The target was a cupin domain-containing protein from Hyphomicrobiales.

Target sequence: MSLVDIDQATAWDPRLDAIAAAPGNHHVLYEDDVIRVLSVTVAPGESEPVHHHRWPSVFVIDRLAKLRDFDGEGNEIALPFPATFDMPLILKLPPQPAHAVRNEDVVAVHGTRIEFKQGFPK

Starting nanobody, numbered sequentially along the chain: QVQLVESGGGLVQAGGSLRLSCAASGSTFSIEIMGWYRQAPGKQRDFLAVINTEGITGYADSVKGRFTISRDNAKNTAYLQMNSLKVEDTAVYYCAASDPNDITTDYWGQGTQVTVSS

Co-folded model of the target and the binder:
């Protein structure tokens, strides 16, 4: 088993789920057995608590800010943004291991994240 | 090209205050966002505060209530008023400015040392 396989087999600790660990930044708008829809915001100057997103998602960002991203150990990591984009910014994301975003801007970031509990449709 | 020059650093006793300045020059475009960061030896550069041309601010939780960012748009200068300084505030303080045409690109000053003694 490779180190990549071990990381993928690691249990998603429910205490680090976005709504458990970062409840001030992630609000459930809708949930059923197939999807969970979150309203996501990070206020000016705010750092999120460390959390993960265990399901793949489509994330529609309608208000962007200058952001930096950090892994669960506090090391800076790249934002999953394309090189160029129009607003709203639409991201198709795999499950995200533990991370925390910091908003280094004067405006809040806001987006809607649609999580697919059974994976993306094939 | 934008050039940023920080000043006002120095040695100060814990509980004291210090005011940093960052003068921006060298471009025909206006600087929309200016900010302050710091870096202690062996640590990552840490965000402190930002301000836009309308005076709207964002602060890191670690300095909220103790540090105040302000700016003088006519001089293209940002200021950081630091009160109630702690030994943990010892670092090199950097000014940053954002390109209005590319908010992902920052210009950085050379830094000014702030040392807080107990």

All structures and changes in binding described here were predicted by computation, and none was observed experimentally.

## Mutant 1: Tyr59Phe

Tyr59Phe left computed binding essentially unchanged, and the starting nanobody remained the parent sequence. In CDR2, Tyr59 had only grazed the target's loop residues Pro44 and Gly45. Phenylalanine did the same and also brushed target Glu46, suggesting that the hydroxyl group contributed little.

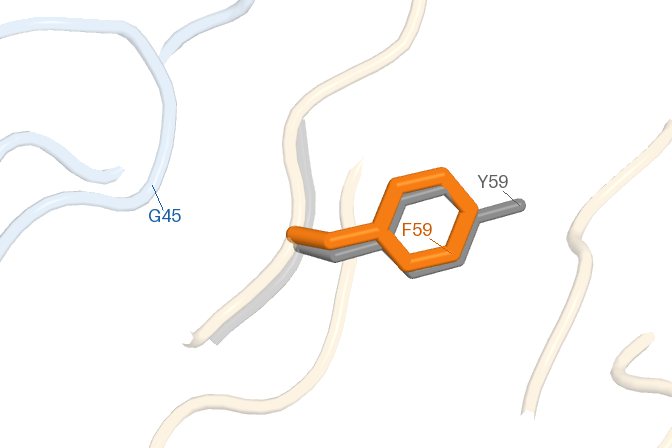
Tyr59Phe beside target Gly45, with the old side chain in gray, the new one in orange and the target in blue. Here and below, any dashes link polar atoms that lie close in one sampled model; a bond that most other predictions lack is treated as absent in the text.

## Mutant 2: Val50Thr + Tyr59Gln + Ile103Gln

With Val50Thr + Tyr59Gln + Ile103Gln, computed binding went down sharply. Val50 in CDR2 had packed against target Glu104, Asp105 and Val106, whereas Tyr59 and CDR3 residue Ile103 made only glancing contacts. The mutant could not be placed reliably on the target. A polar hydroxyl at the packed position 50 was a plausible cause, although the changes were not separated.

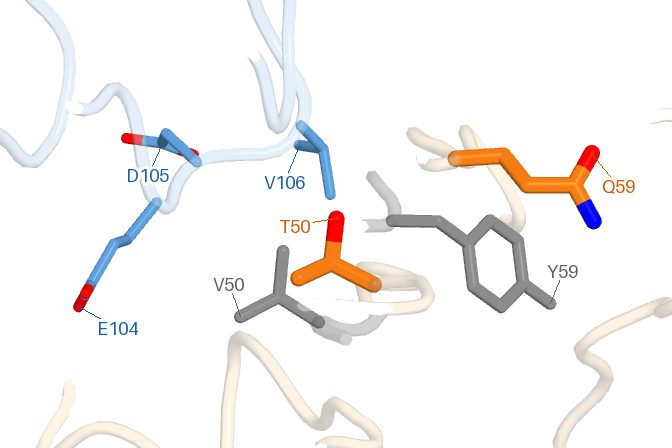
Val50Thr and Tyr59Gln with target Glu104, Asp105 and Val106.

## Mutant 3: Ser30Gly + Ser98Asp + Asp106Leu

Ser30Gly + Ser98Asp + Asp106Leu underperformed the parent sequence in silico, and its binding mode was uncertain. In CDR3, Asp106 had formed a salt bridge with target Lys66, which Ser98 touched lightly; Ser30 in CDR1 had no stable contact. Leucine cannot pair with a charge, and the new aspartate apparently did not fully make up the loss.

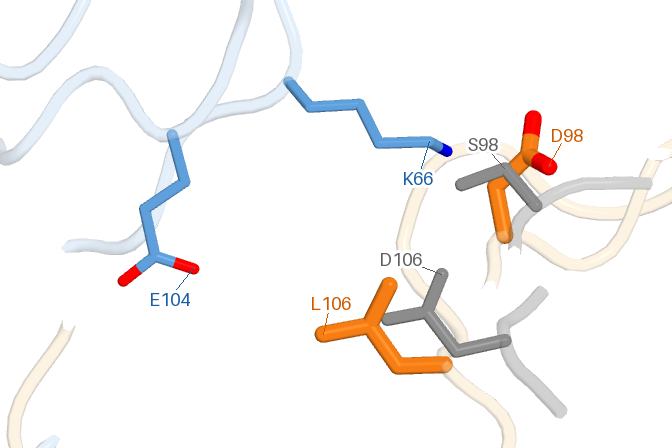
Asp106Leu and Ser98Asp with target Lys66 and Glu104.

## Mutant 4: Asp106Gln

Asp106Gln alone was predicted to weaken binding greatly, and no dependable complex emerged. Glutamine can still form hydrogen bonds but lacks the negative charge that paired with target Lys66. Polarity alone therefore seemed insufficient at this position.

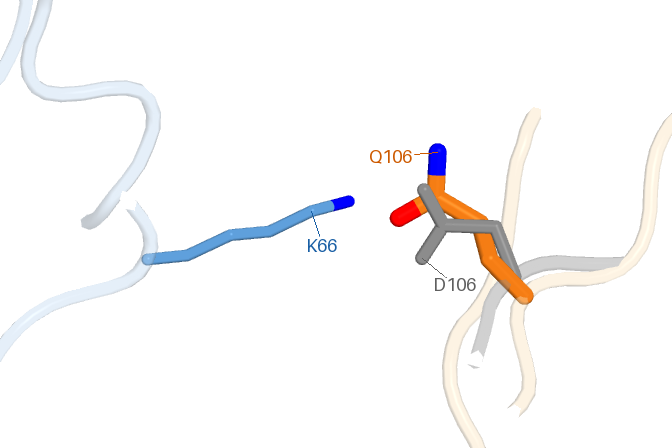
Asp106Gln, superimposed on the parent pose, beside target Lys66.

## Mutant 5: Ile103Val

Ile103Val performed about as well as the parent sequence in silico and was not adopted. Both side chains merely skimmed target Lys66, so shortening the residue by a methylene group probably removed little useful packing.

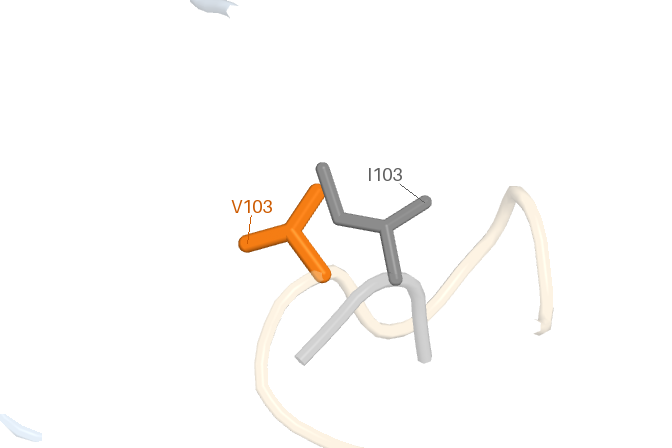
Ile103Val, with no target residue near enough to be drawn.

## Mutant 6: Ser98Ala

Computed binding went down steeply with Ser98Ala, which left the nanobody without a well-defined position on the target. The serine's marginal contact with target Lys66 did not explain so large an effect. Its hydroxyl may have supported the conformation of CDR3 or a polar environment near the lysine.

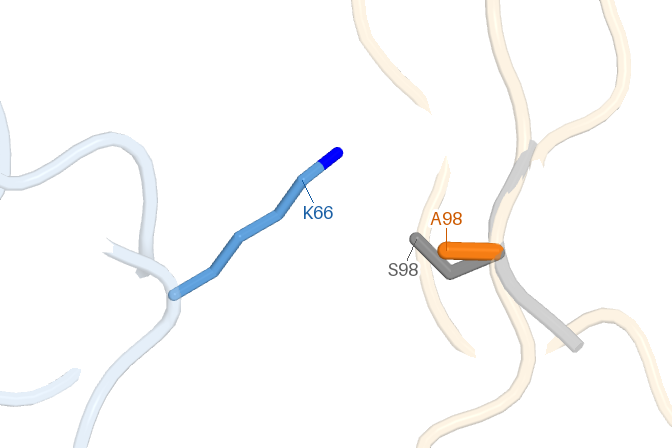
Ser98Ala, superimposed on the parent pose, beside target Lys66.

## Mutant 7: Ile33Phe + Tyr59Phe + Asp106Leu

Ile33Phe + Tyr59Phe + Asp106Leu underperformed by a wide margin in silico and gave no trustworthy pose. Tyr59Phe had been neutral alone, whereas removing the charge that paired Asp106 with target Lys66 had already been costly. The larger ring at CDR1 position 33, where isoleucine had grazed target Asp105, may have added to the penalty.

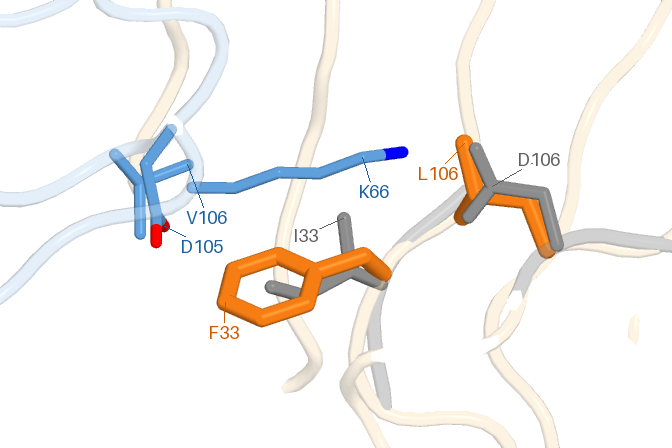
Ile33Phe and Asp106Leu, superimposed on the parent pose, with target Lys66, Asp105 and Val106.

## Mutant 8: Asp102Arg

Asp102Arg was predicted to strengthen binding, and this mutant became the parent sequence. The CDR3 aspartate had made no lasting contact, but arginine packed against target Asp105 and formed a salt bridge with it. A long, positive side chain plausibly suited this acidic loop better than a short, negative one. Binder Ile103 also gained hydrophobic packing against target Leu64 and Phe85.

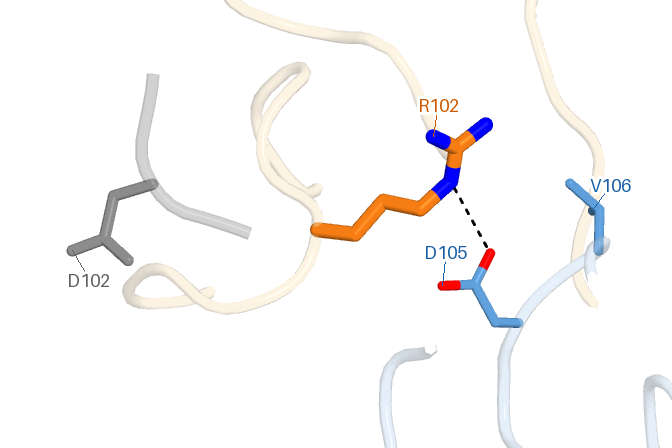
Asp102Arg with target Asp105 and Val106, the previous binder superimposed on the new pose.

## Mutant 9: Ile103Pro

Ile103Pro sent computed binding down relative to the new parent sequence. Packing against target Leu64 and Phe85 gave way to faint contact with Lys66 and Phe85. Proline has a shorter reach and restricts the backbone, and either property could have loosened CDR3 from this hydrophobic patch.

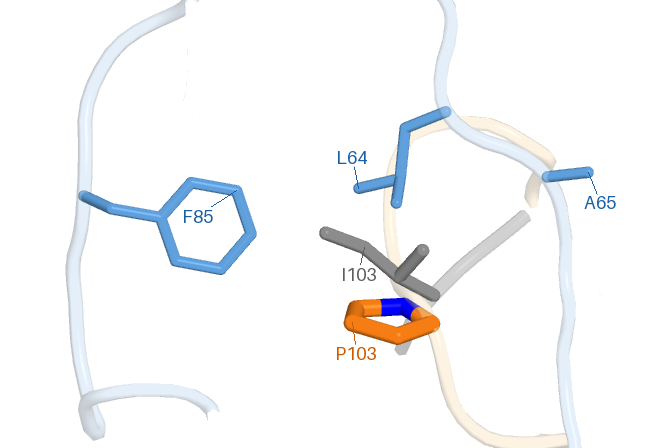
Ile103Pro with target Leu64, Ala65 and Phe85.

## Mutant 10: Val50Tyr + Tyr59Ile + Ile103Trp

Val50Tyr + Tyr59Ile + Ile103Trp was predicted to weaken binding severely, and the complex could not be modelled with confidence. Val50 had rested against the target's Glu104–Val106 loop, and Ile103 against target Leu64 and Phe85. Large aromatic rings may have overcrowded either site, but no single change could be blamed.

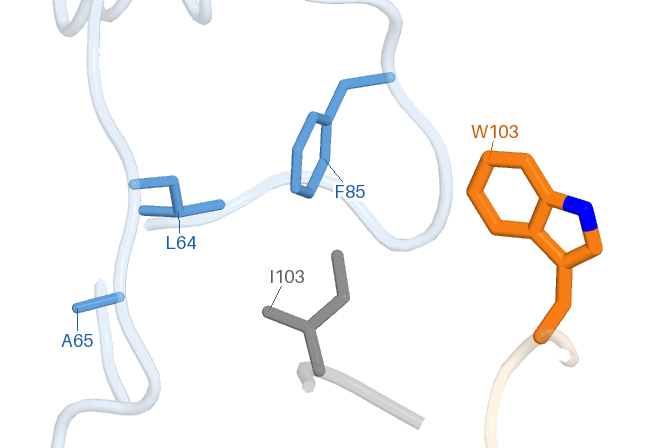
Ile103Trp, superimposed on the parent pose, with target Leu64, Ala65 and Phe85.

## Mutant 11: Arg102Leu

The Arg102Leu mutant underperformed in silico. Leucine kept neither the salt bridge nor the packing with target Asp105 and found no other steady partner. Together with the earlier result for aspartate, this suggested that arginine offered more than the removal of a negative charge.

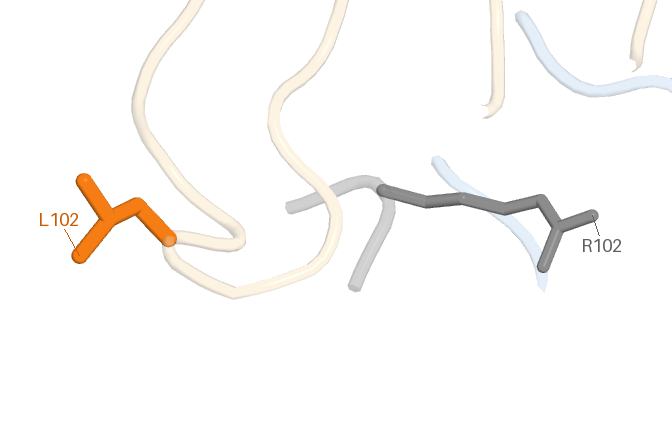
Arg102Leu, with the parent binder superimposed on the new pose and no target residue near enough to be drawn.

## Mutant 12: Tyr59Ser

Tyr59Ser made no appreciable difference to computed binding and was not retained. Serine brushed target Pro44 and Gly45 as tyrosine had, so even the aromatic ring appeared dispensable at this edge of the interface.

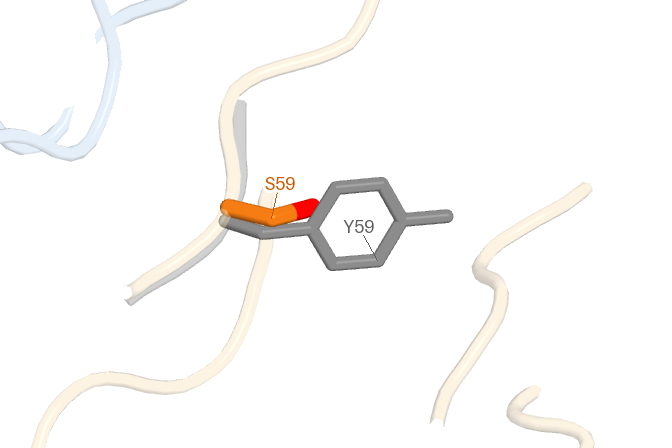
Tyr59Ser, with no target residue within drawing distance.

## Mutant 13: Ile56Gln + Ser98Asp + Asp99Glu

Computed binding went up with Ile56Gln + Ser98Asp + Asp99Glu, and all three changes entered the parent sequence. Asp98 turned a light touch on target Lys66 into a salt bridge, this time with binder Asp106 still present. Gln56 in CDR2 packed against target Val106 as isoleucine had, while position 99 had no stable contact before or after. The new charge pair was the likeliest explanation, although it was not tested alone.

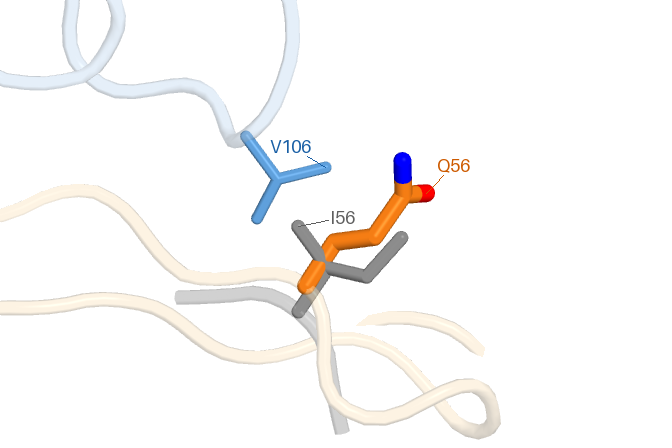
Ile56Gln beside target Val106.

## Mutant 14: Val50Leu

Val50Leu heavily underperformed the updated parent sequence in silico, yielding no reliable pose. Leucine is also hydrophobic, but it is longer than valine and branches farther from the backbone. The fit against target Glu104, Asp105 and Val106 thus seemed to require a compact nonpolar residue, consistent with the mutants carrying threonine or tyrosine there.

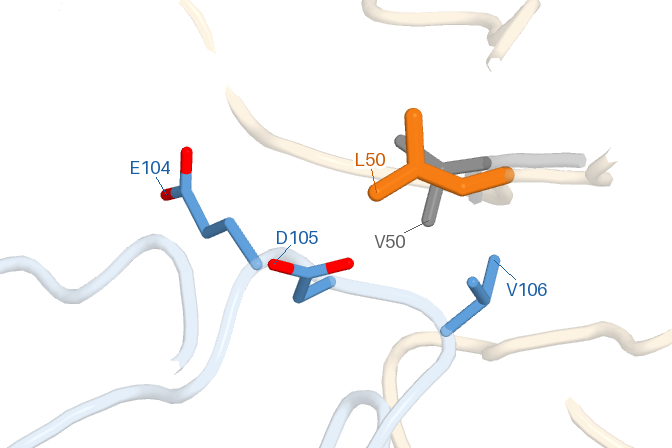
Val50Leu with target Glu104, Asp105 and Val106.

## Mutant 15: Ile51Val + Gly58Tyr + Asp98Glu

Ile51Val + Gly58Tyr + Asp98Glu drove computed binding far down and left the binding mode unresolved. In CDR2, Ile51 had skimmed target Val106, and Gly58 had lain close to target Pro44, Gly45, Asp105 and Val106, where a tyrosine might not fit. Lengthening Asp98 could also have disturbed its salt bridge with target Lys66; these possibilities could not be distinguished.

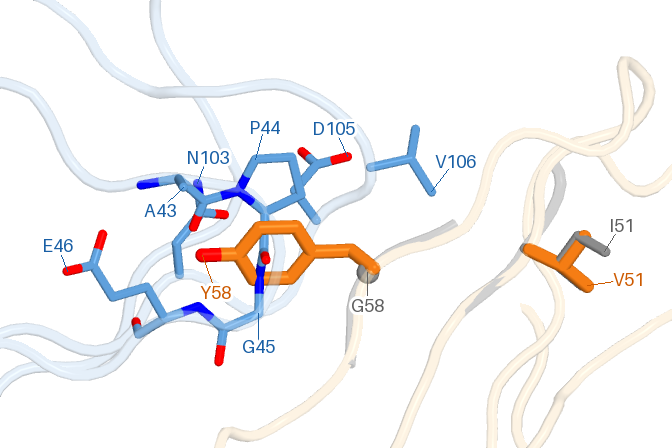
Gly58Tyr and Ile51Val, superimposed on the parent pose, with target residues including Pro44, Gly45, Asp105 and Val106.

## Mutant 16: Asn52Ile

Asn52Ile was predicted to weaken binding. This CDR2 position still packed against target Val106, but binder Ile33 and Val50 both lost their packing on that valine. The branched side chain may have displaced its neighbours, offsetting any benefit of greater hydrophobicity.

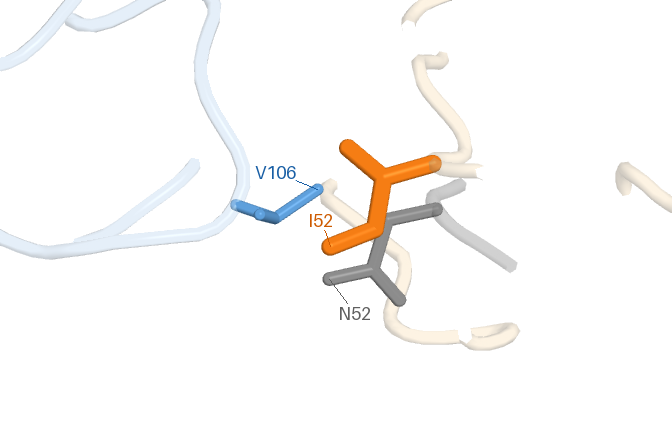
Asn52Ile beside target Val106.

## Mutant 17: Asp98Ser + Arg102Glu + Thr104Tyr

With Asp98Ser + Arg102Glu + Thr104Tyr, computed binding went down markedly. Position 98 lost its salt bridge with target Lys66, position 104 exchanged a slight contact with that lysine for one with target Phe81, and binder Ile33 no longer packed against target Val106. Binder Arg102 had no steady contact in this parent sequence, nor did its replacement, although glutamate may have been repelled by the target's acidic loop. The individual contributions remained unknown.

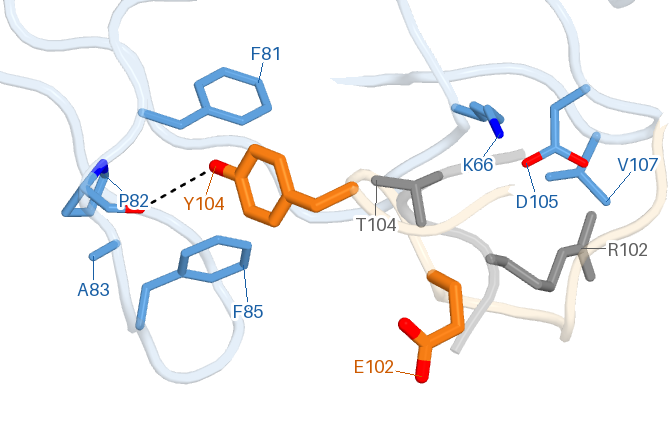
Thr104Tyr and Arg102Glu with target residues including Lys66, Phe81, Phe85 and Asp105.

## Mutant 18: Thr105Tyr

Thr105Tyr outperformed the parent sequence in silico and was kept. The CDR3 threonine had hydrogen-bonded to target Lys66; tyrosine instead packed against that lysine and hydrogen-bonded to the backbone of target Glu104. Its ring probably suited the lysine's aliphatic stem while carrying the hydroxyl farther. Binder Ile33 also gained packing against Lys66, and binder Arg45 and Glu99 gained backbone hydrogen bonds to target Arg68 and Lys66, respectively. These gains apparently outweighed the accompanying loss of the Asp98 salt bridge.

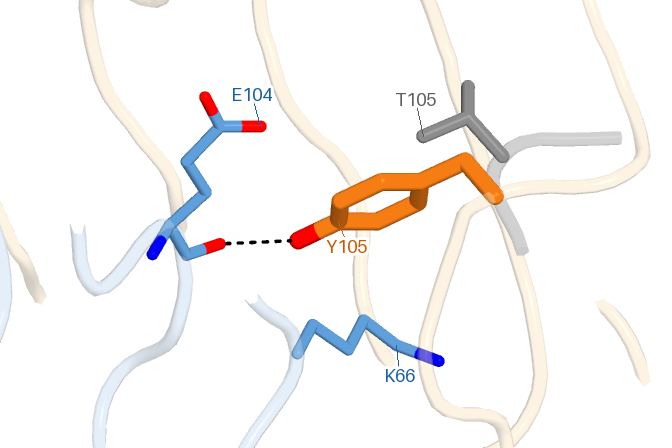
Thr105Tyr with target Lys66 and Glu104.

## The resulting design and the target's preferences

The best design carried Ile56Gln + Ser98Asp + Asp99Glu + Asp102Arg + Thr105Tyr. It far outperformed the starting nanobody in silico, and its interface was predicted with confidence.

Final sequence: QVQLVESGGGLVQAGGSLRLSCAASGSTFSIEIMGWYRQAPGKQRDFLAVINTEGQTGYADSVKGRFTISRDNAKNTAYLQMNSLKVEDTAVYYCAADEPNRITYDYWGQGTQVTVSS

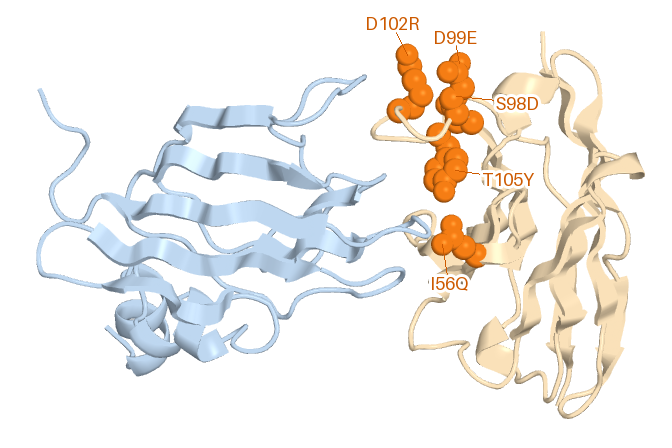
The final complex, with the target in pale blue, the binder in pale orange and side chains that differ from the start as orange spheres.

The predictions favored a binder that surrounded target Lys66. In the final model, Ile33 and Tyr105 packed against it, while the backbones of binder residues 99, 102 and 104 hydrogen-bonded to it. Aspartates at binder positions 98 and 106 and arginine at 102 featured in the favored designs, although their earlier salt bridges were absent from the final interface. Position 103 suited a branched aliphatic residue: isoleucine lay against target Leu64, Phe81, Ala83 and Phe85, and its backbone paired with those of target Leu67 and Ala83.

Around target Val106, the favored arrangement was a compact valine at binder position 50, asparagine at 52, and glutamine or isoleucine at 56. The framework also contributed, though it was never varied: Tyr37 and Phe47 engaged target Glu104, Asp46 formed a salt bridge with target Arg102, and Gln44 held the target's Gly74–Glu76 loop. Binder position 59 tolerated both phenylalanine and serine.

The predictions argued against enlarging binder Val50, neutralizing Asp106, or introducing isoleucine at 52, alanine at 98, leucine at 102 or proline at 103. Bulky aromatics at 33, 58, 103 and 104 appeared only in poorly performing combinations, so the case against each was less direct.